The nanobody covers a surface of protein YciN where a helix lies beside β-strands and their neighbouring loops, presenting aromatic and aliphatic side chains interspersed with charged ones. All structures and binding effects described here are computed predictions, and none has been measured.

Target sequence: MQTETLPIKRKQLLEKANKIIRKHDDFIQGMYADDVEQKGEVLVFKGEYFLDSYNLPTTKSTDVFNMFKHLAHILSKKYHLAD

Starting nanobody: AVQLQASGGGFVQPGGSLRLSCAASGFTGGFLLSGWFRQAPGKEREFVSAILWDGSSTYYADSVKGRFTISRDNSKNTVYLQMNSLRAEDTATYYCARNSGSWFGLVDSPYQYDVWGQGTQVTVSS

In silico complex, binder last:
């Protein structure tokens, strides 16, 4: 049986996401979710991901990817964006 | 604009092997994730495999785990899918895709990928 998700507004969802980020053992300085979007049943997050001066990924980019994947995994099970 | 070219498909007998390639051209900075999806006629596109830009993590659908290996060569800006022990159910059009680095979520969702290549056909038949 599929668990229903709760409606949540963008600002509140981002506040929850950033609280998770700051408390997580893998937090790095400057890591921050600045936007979220609903793509089907999945939430996707946007934020600083530390490209170098040639716009190539760095090891910090990988840290952001893994954190935002974690956010998507846990938050998509609980919430959906609502107006 | 980034363009992806998938190649390496063909006809192969069950138990055989193929190696798919996905070469990227154009500006490729900012991507973190490259992946392979496949679609058989009448079915939805399904996740096959993905790899991070630095190779630190690889991901596989359960149906291909142990048989397929994803790898990358950044000097050629190319991602590979080595397919071993092929079965009839692996017959599909295989698509490579990349996340350009704008939005991050679940690895196995096609909505994560905003750049897609043309497909290459893999047919496994005796």
């Amino acid at each position: 049986m599929q668990t229903e998700t709760l409606p949540i507004k963008r600002k509140q969802l981002l506040e929850k996401a950033n609280k998770i980020i700051r408390k997580h053992d893998d937090f790095i300085q400057g890591m921050y979710a600045d936007d979220v979007e609903q793509k089907g049943e999945v939430l996707v997050f946007k934020g600083e991901y530390f490209l170098d001066s040639y716009n190539l990924p760095t090891t910090k980019s990988t840290d952001v990817f893994n954190m935002f994947k974690h956010l998507a995994h846990i938050l998509s099970k609980k919430y959906h964006l609502a107006d | 604009a980034v363009q992806l070219q998938a190649s390496g498909g063909g006809f192969v007998q069950p138990g055989g092997s193929l190696r798919l390639s996905c070469a990227a051209s154009g500006f490729t900075g900012g991507f973190l994730l490259s992946g392979w999806f496949r679609q058989a006629p009448g079915k939805e596109r399904e996740f096959v495999s993905a790899i991070l830009w630095d190779g630190s993590s690889t991901y596989y659908a359960d149906s291909v785990k142990g048989r397929f290996t994803i790898s990358r060569d950044n000097s050629k800006n190319t991602v590979y899918l080595q397919m071993n022990s092929l079965r009839a159910e692996d017959t599909a059009t295989y698509y490579c895709a990349r996340n350009s680095g704008s939005w991050f979520g679940l690895v196995d969702s096609p909505y994560q990928y905003d750049v897609w290549g043309q497909g290459t056909q893999v047919t496994v038949s005796s």

Numbering runs sequentially along each chain, without an antibody scheme. At the start, the binder's first two recognition loops, CDR1 and CDR2, meet the target's loop around Asn55 and Pro57 and its helix around Phe65. CDR3 spans that helix and the strands around target Phe45. Every replacement is in the binder, and each variant is compared with the baseline, the best design so far.

Replacing Ser102 with Gly in CDR3 is predicted to boost binding. Serine only grazes target Phe45, Lys46 and Tyr49, and glycine does much the same while also brushing Gly47. The contacts explain little, though a more flexible backbone may help the loop settle. Gly102 enters the baseline.

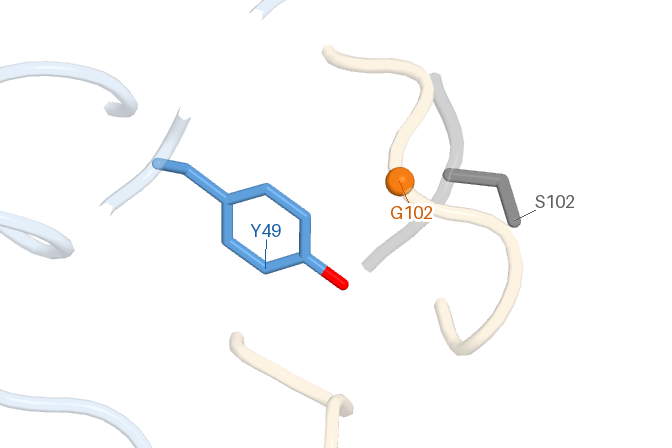
Ser102 to Gly beside target Tyr49, with the old side chain in gray, the new residue in orange and the target in blue. These views use one predicted model apiece and draw its polar contacts as dashes; the description keeps to bonds found in a majority of the models.

A variant combining Leu52 to Met, Trp53 to Val and Trp103 to Met underperforms badly in silico. In the baseline, Leu52 rests on target Phe65, Trp53 lies against Pro57 and Thr58 and hydrogen-bonds to Thr62, and Trp103 covers the strands at Asp35 to Glu37 and Val44 to Lys46. The variant cannot be placed reliably. Losing two broad indole rings is a plausible cause, but no replacement is isolated.

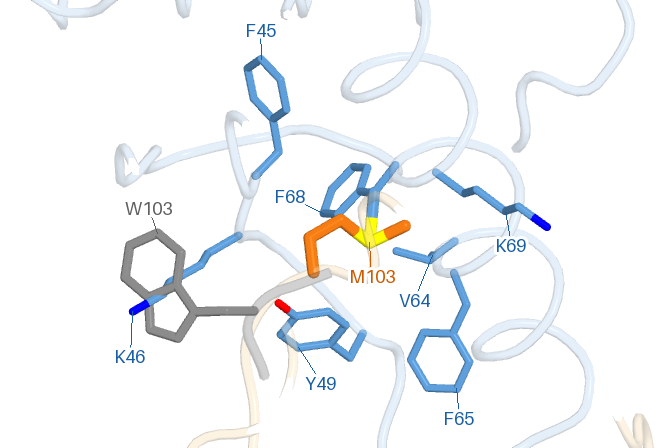
Trp103 to Met, with target residues including Phe45, Lys46, Phe65 and Phe68.

Predicted affinity is far lower with Gly30 to Leu, Trp53 to Glu and Trp103 to Leu. The backbone of Gly30, in CDR1, hydrogen-bonds to target Tyr49 and Asn55 in the baseline. Both tryptophans again disappear and no dependable binding mode emerges, so any separate cost at position 30 is hidden.

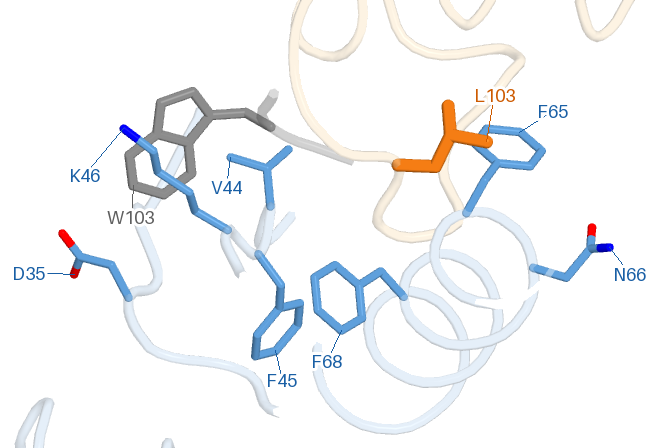
Trp103 to Leu, overlaid on the baseline pose, with target Asp35, Val44, Phe45 and Lys46.

Together, Thr28 to Tyr, Leu32 to His and Leu106 to His are predicted to diminish binding sharply. Thr28 hardly reaches the target, but Leu32 sits against target Tyr49, Pro57 and Ser61, and Leu106 against Val42, Ala72 and His73. Polar imidazoles may suit these largely nonpolar patches poorly, although the variant's placement is too uncertain to tell.

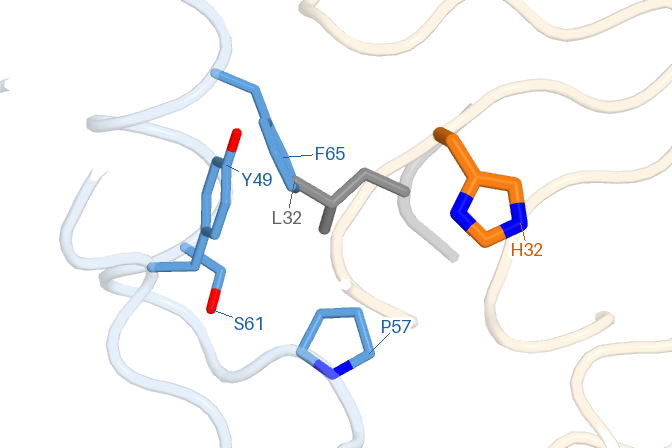
Leu32 to His among target Tyr49, Pro57, Ser61 and Phe65.

With Tyr59 to Asn, Gly101 to Lys and Gly102 to Asn, the design greatly underperforms in silico. Tyr59 of CDR2 leans on target Lys69 in the baseline, while the two CDR3 glycines make at most fleeting contact. The new contacts are unresolved; the lost ring or a less pliable loop could be responsible.

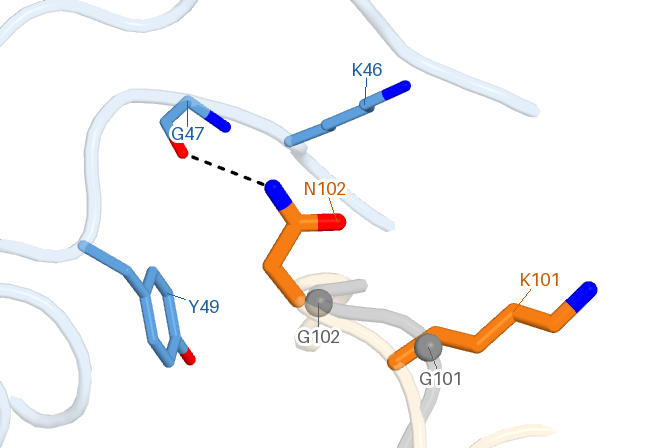
Gly101 to Lys and Gly102 to Asn near target Lys46, Gly47 and Tyr49.

Trp53 to Thr, Trp103 to Asn and Phe104 to Leu leave predicted affinity much lower. In the baseline, Phe104 makes a main-chain hydrogen bond with target Phe45 and nests its ring among Tyr49, Val64, Phe65 and Phe68. Removing it along with both tryptophans probably strips away too much nonpolar surface, and the variant finds no convincing position.

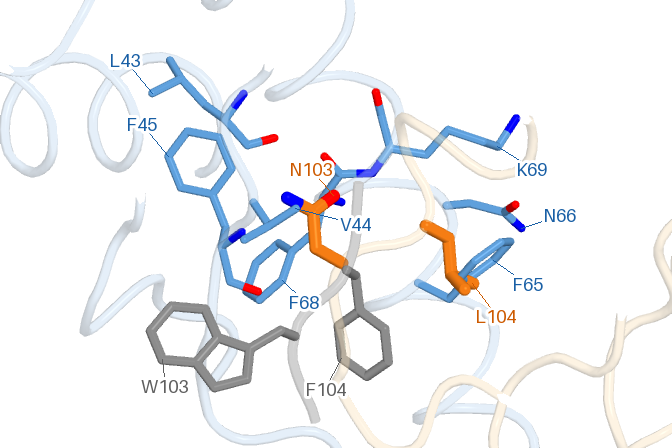
Trp103 to Asn and Phe104 to Leu, superposed on the baseline pose, with target Val44, Phe45, Phe65 and Phe68.

The combination of Gly29 to Ile, Phe31 to His and Tyr59 to Gln is predicted to diminish binding severely. Gly29 only skims target Asn55 and Leu56, and Phe31 skims Pro57, whereas Tyr59 has a firmer contact with Lys69. Without a trustworthy model of the variant, a distorted CDR1 and the missing tyrosine remain equally possible explanations.

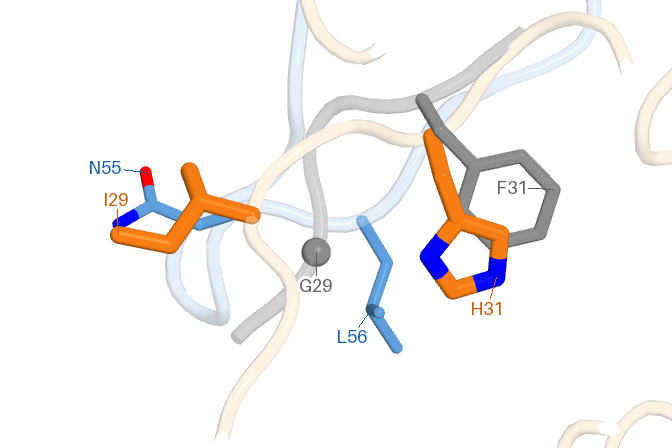
Gly29 to Ile and Phe31 to His, overlaid on the baseline pose, near target Asn55 and Leu56.

A variant with Asn99 to Asp and Asp114 to Ala outperforms the baseline in silico. Neither CDR3 position touches the target consistently, before or after, so their contacts do not explain the gain. The pair relocates a negative charge within the loop, which might favor its bound shape. Both replacements are carried forward.

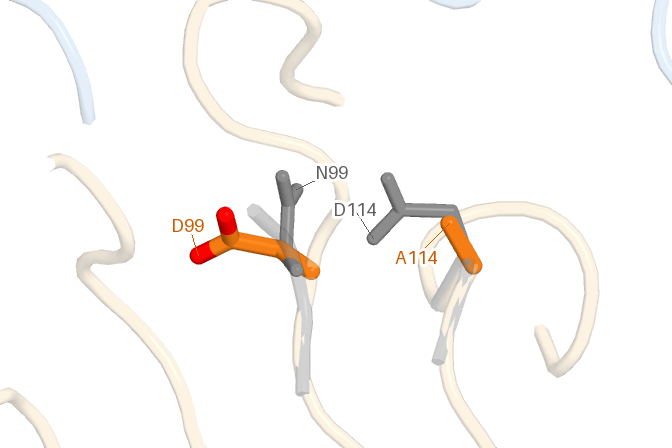
Asn99 to Asp and Asp114 to Ala, with no target residue near enough to draw.

Trp53 to Lys, on its own, makes predicted affinity far lower. The tryptophan lies on target Pro57 and Thr58 and hydrogen-bonds to Thr62, while the lysine variant has no reliable placement. This loss belongs to one position, and it suggests that a flexible, charged chain cannot stand in for a flat ring against proline.

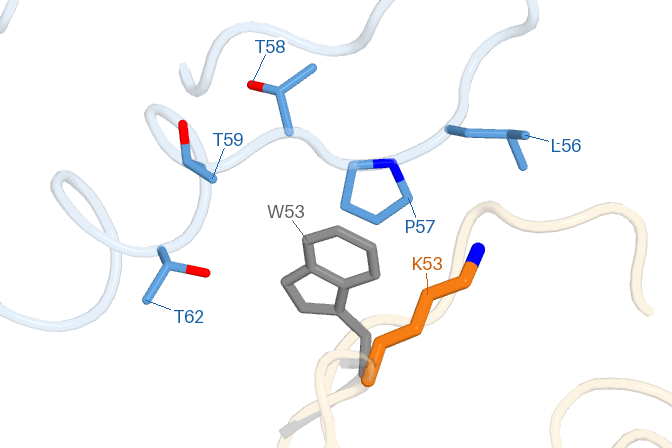
Trp53 to Lys, set on the baseline pose, with target Pro57, Thr58 and Thr62.

Pairing Gly30 to Asp with Leu32 to Tyr is predicted to diminish binding greatly. In the baseline, the Gly30 backbone bonds to target Tyr49 and Asn55, and Leu32 fits among Tyr49, Pro57, Ser61 and Phe65. Larger residues may strain or crowd this stretch of CDR1, but the modelled complex is too doubtful to confirm it.

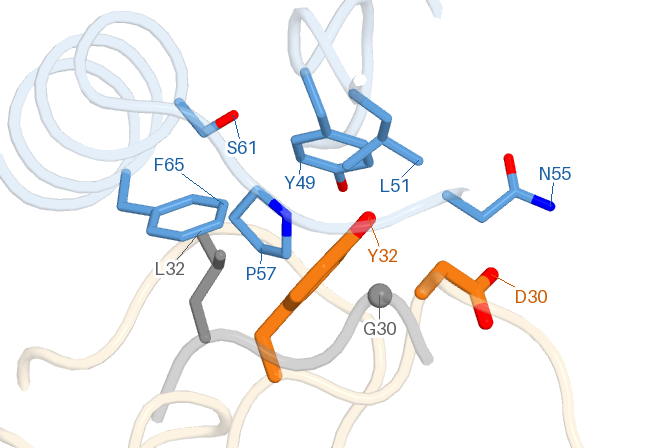
Gly30 to Asp and Leu32 to Tyr with target Tyr49, Asn55, Pro57 and Phe65.

Predicted affinity is higher with Leu32 to Asn, Gly102 to Met and Tyr111 to Asp. Asn32 gives up the leucine's contacts. Position 102 trades a backbone hydrogen bond with target Gly47 for one with Tyr49, and the methionine also lies against that ring. Asp111 keeps the tyrosine's contact with target Lys39, now with a complementary charge, but not that with Gly40.

The interface also rearranges elsewhere. Binder Phe31 settles onto target Tyr49, Leu51 and Pro57, while binder Gly30 loses its hydrogen bonds and Trp53 leaves target Thr58. Phe31 appears to take over the role of Leu32. No single replacement can be credited, and all three join the baseline.

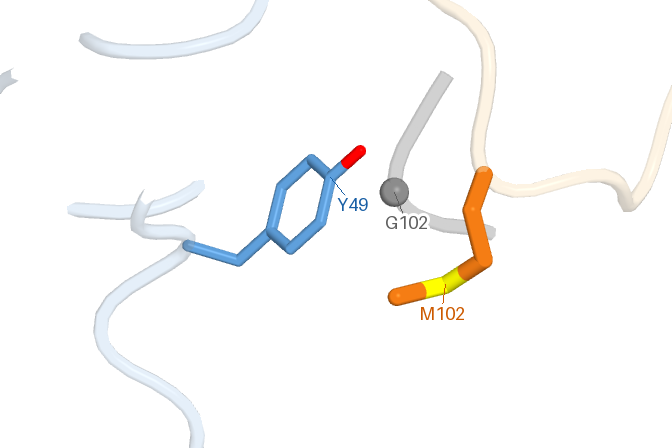
Gly102 to Met beside target Tyr49.

The lone replacement Leu52 to Phe underperforms heavily in silico. Leucine meets Phe65 on the target helix, and the phenylalanine variant cannot be positioned with confidence. Both side chains are hydrophobic, so the likely problem is size or shape: a rigid ring may not fit where leucine does.

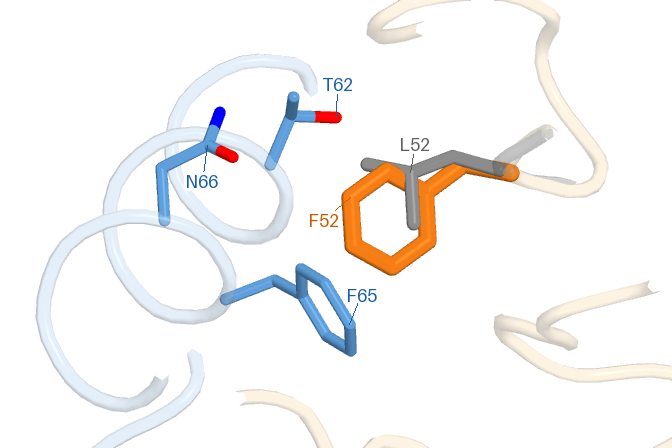
Leu52 to Phe, superposed on the baseline pose, with target Thr62, Phe65 and Asn66.

Phe31 to Thr, Leu33 to Tyr and Leu52 to Val are jointly predicted to diminish binding steeply. In the baseline, Phe31 covers target Tyr49, Leu51, Pro57 and Ser61, and both leucines touch Phe65. The variant's contacts are uncertain, but shrinking two side chains and enlarging another plausibly spoils a closely fitted hydrophobic patch.

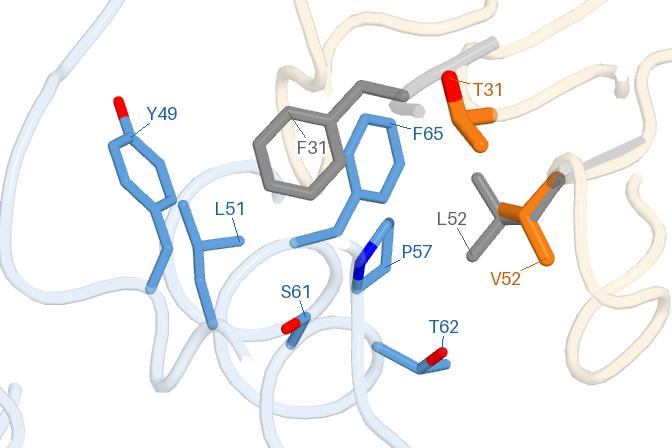
Phe31 to Thr and Leu52 to Val, overlaid on the baseline pose, with target Tyr49, Leu51, Pro57 and Phe65.

With Asp111 to Asn, predicted affinity is lower. Aspartate rests against target Lys39, whereas asparagine only brushes Lys39 and Gly40. The two side chains are nearly the same size, which points to attraction between the carboxylate and the lysine as the useful feature. Asp111 stays.

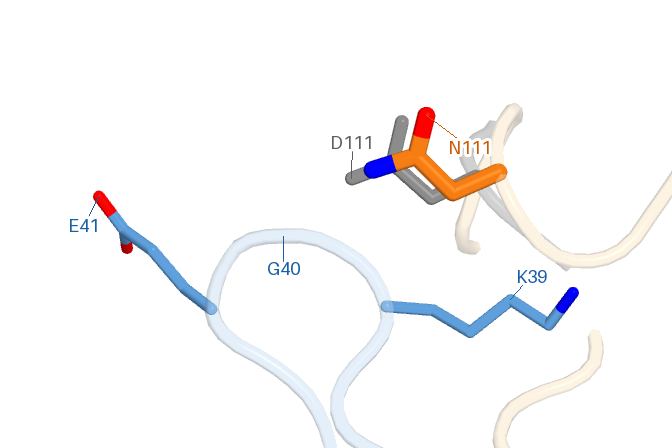
Asp111 to Asn near target Lys39, Gly40 and Glu41.

The variant carrying Met102 to Trp and Leu106 to Tyr underperforms by a wide margin in silico. In the baseline, Met102 lies on target Tyr49, and Leu106 sits between strand residue Val42 and helix residues Ala72 and His73. Bulky rings may overfill either site, though no credible arrangement shows which.

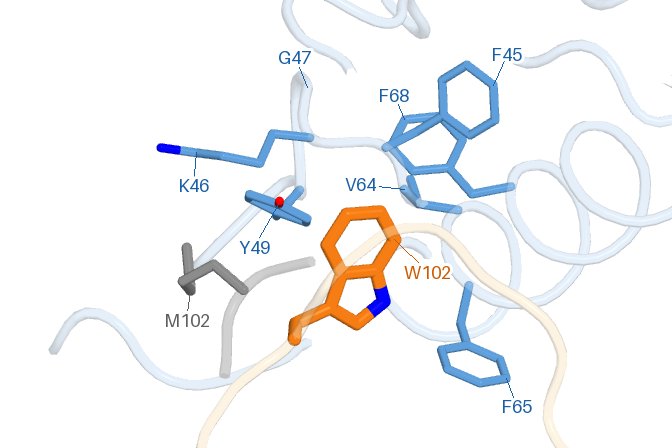
Met102 to Trp, set on the baseline pose, with target Phe45, Lys46, Gly47 and Tyr49.

Predicted affinity is much lower for Met102 to Ser, Leu106 to Pro and Asp111 to Tyr. These remove the side chains that meet target Tyr49, the Val42 patch and Lys39, and the variant's position is undetermined. Serine and tyrosine both occur in the starting design, so the backbone-constraining proline is a natural suspect, but it is not tested alone.

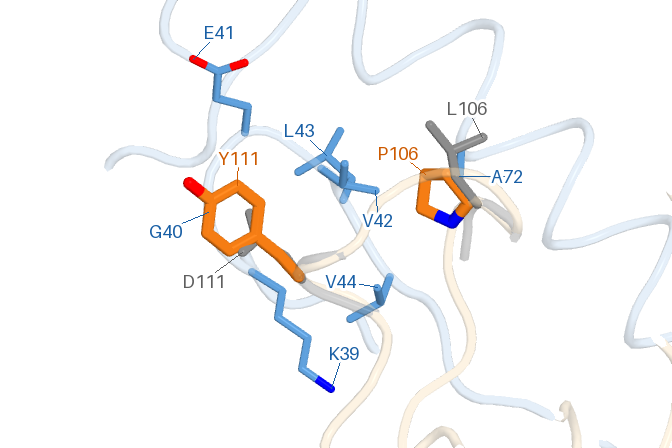
Leu106 to Pro and Asp111 to Tyr, overlaid on the baseline pose, with target Lys39, Gly40, Val42 and Ala72.

The best design overall carries Leu32 to Asn, Asn99 to Asp, Ser102 to Met (by way of Gly), Tyr111 to Asp and Asp114 to Ala. It far outperforms the start in silico, and its interface is predicted with confidence.

Final sequence: AVQLQASGGGFVQPGGSLRLSCAASGFTGGFNLSGWFRQAPGKEREFVSAILWDGSSTYYADSVKGRFTISRDNSKNTVYLQMNSLRAEDTATYYCARDSGMWFGLVDSPDQYAVWGQGTQVTVSS

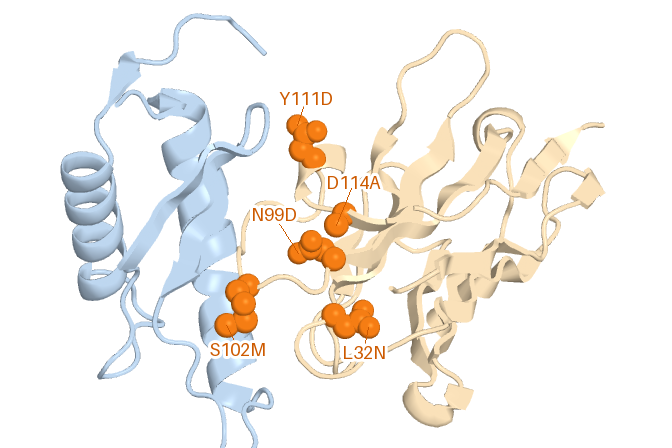
The whole final complex, with the target in pale blue, the binder in pale orange and side chains that differ from the start as orange spheres.

The predictions favor a binder that meets YciN with broad aromatic rings and closely fitted aliphatic side chains. In CDR3, that means Trp103 across the target strands, Phe104 bonded to the backbone of target Phe45 with its ring against the helix, and Leu106 and Val107 further along that helix. In CDR1 and CDR2, it means Phe31 and Trp53 around target Pro57, with Leu33 and Leu52 on target Phe65. Single replacements support Trp53 and Leu52; the rest of this core is inferred from contacts and combined replacements.

Around the core, the models favor a negative charge at binder position 111, facing target Lys39, and accommodate a flexible methionine at 102 against target Tyr49. Binder Asp54 and Tyr59 add hydrogen bonds to target Thr62 and Asn66, respectively. The predictions argue against trading the interface aromatics for small or charged residues, putting rings in place of the leucines that face the helix, and neutralizing Asp111.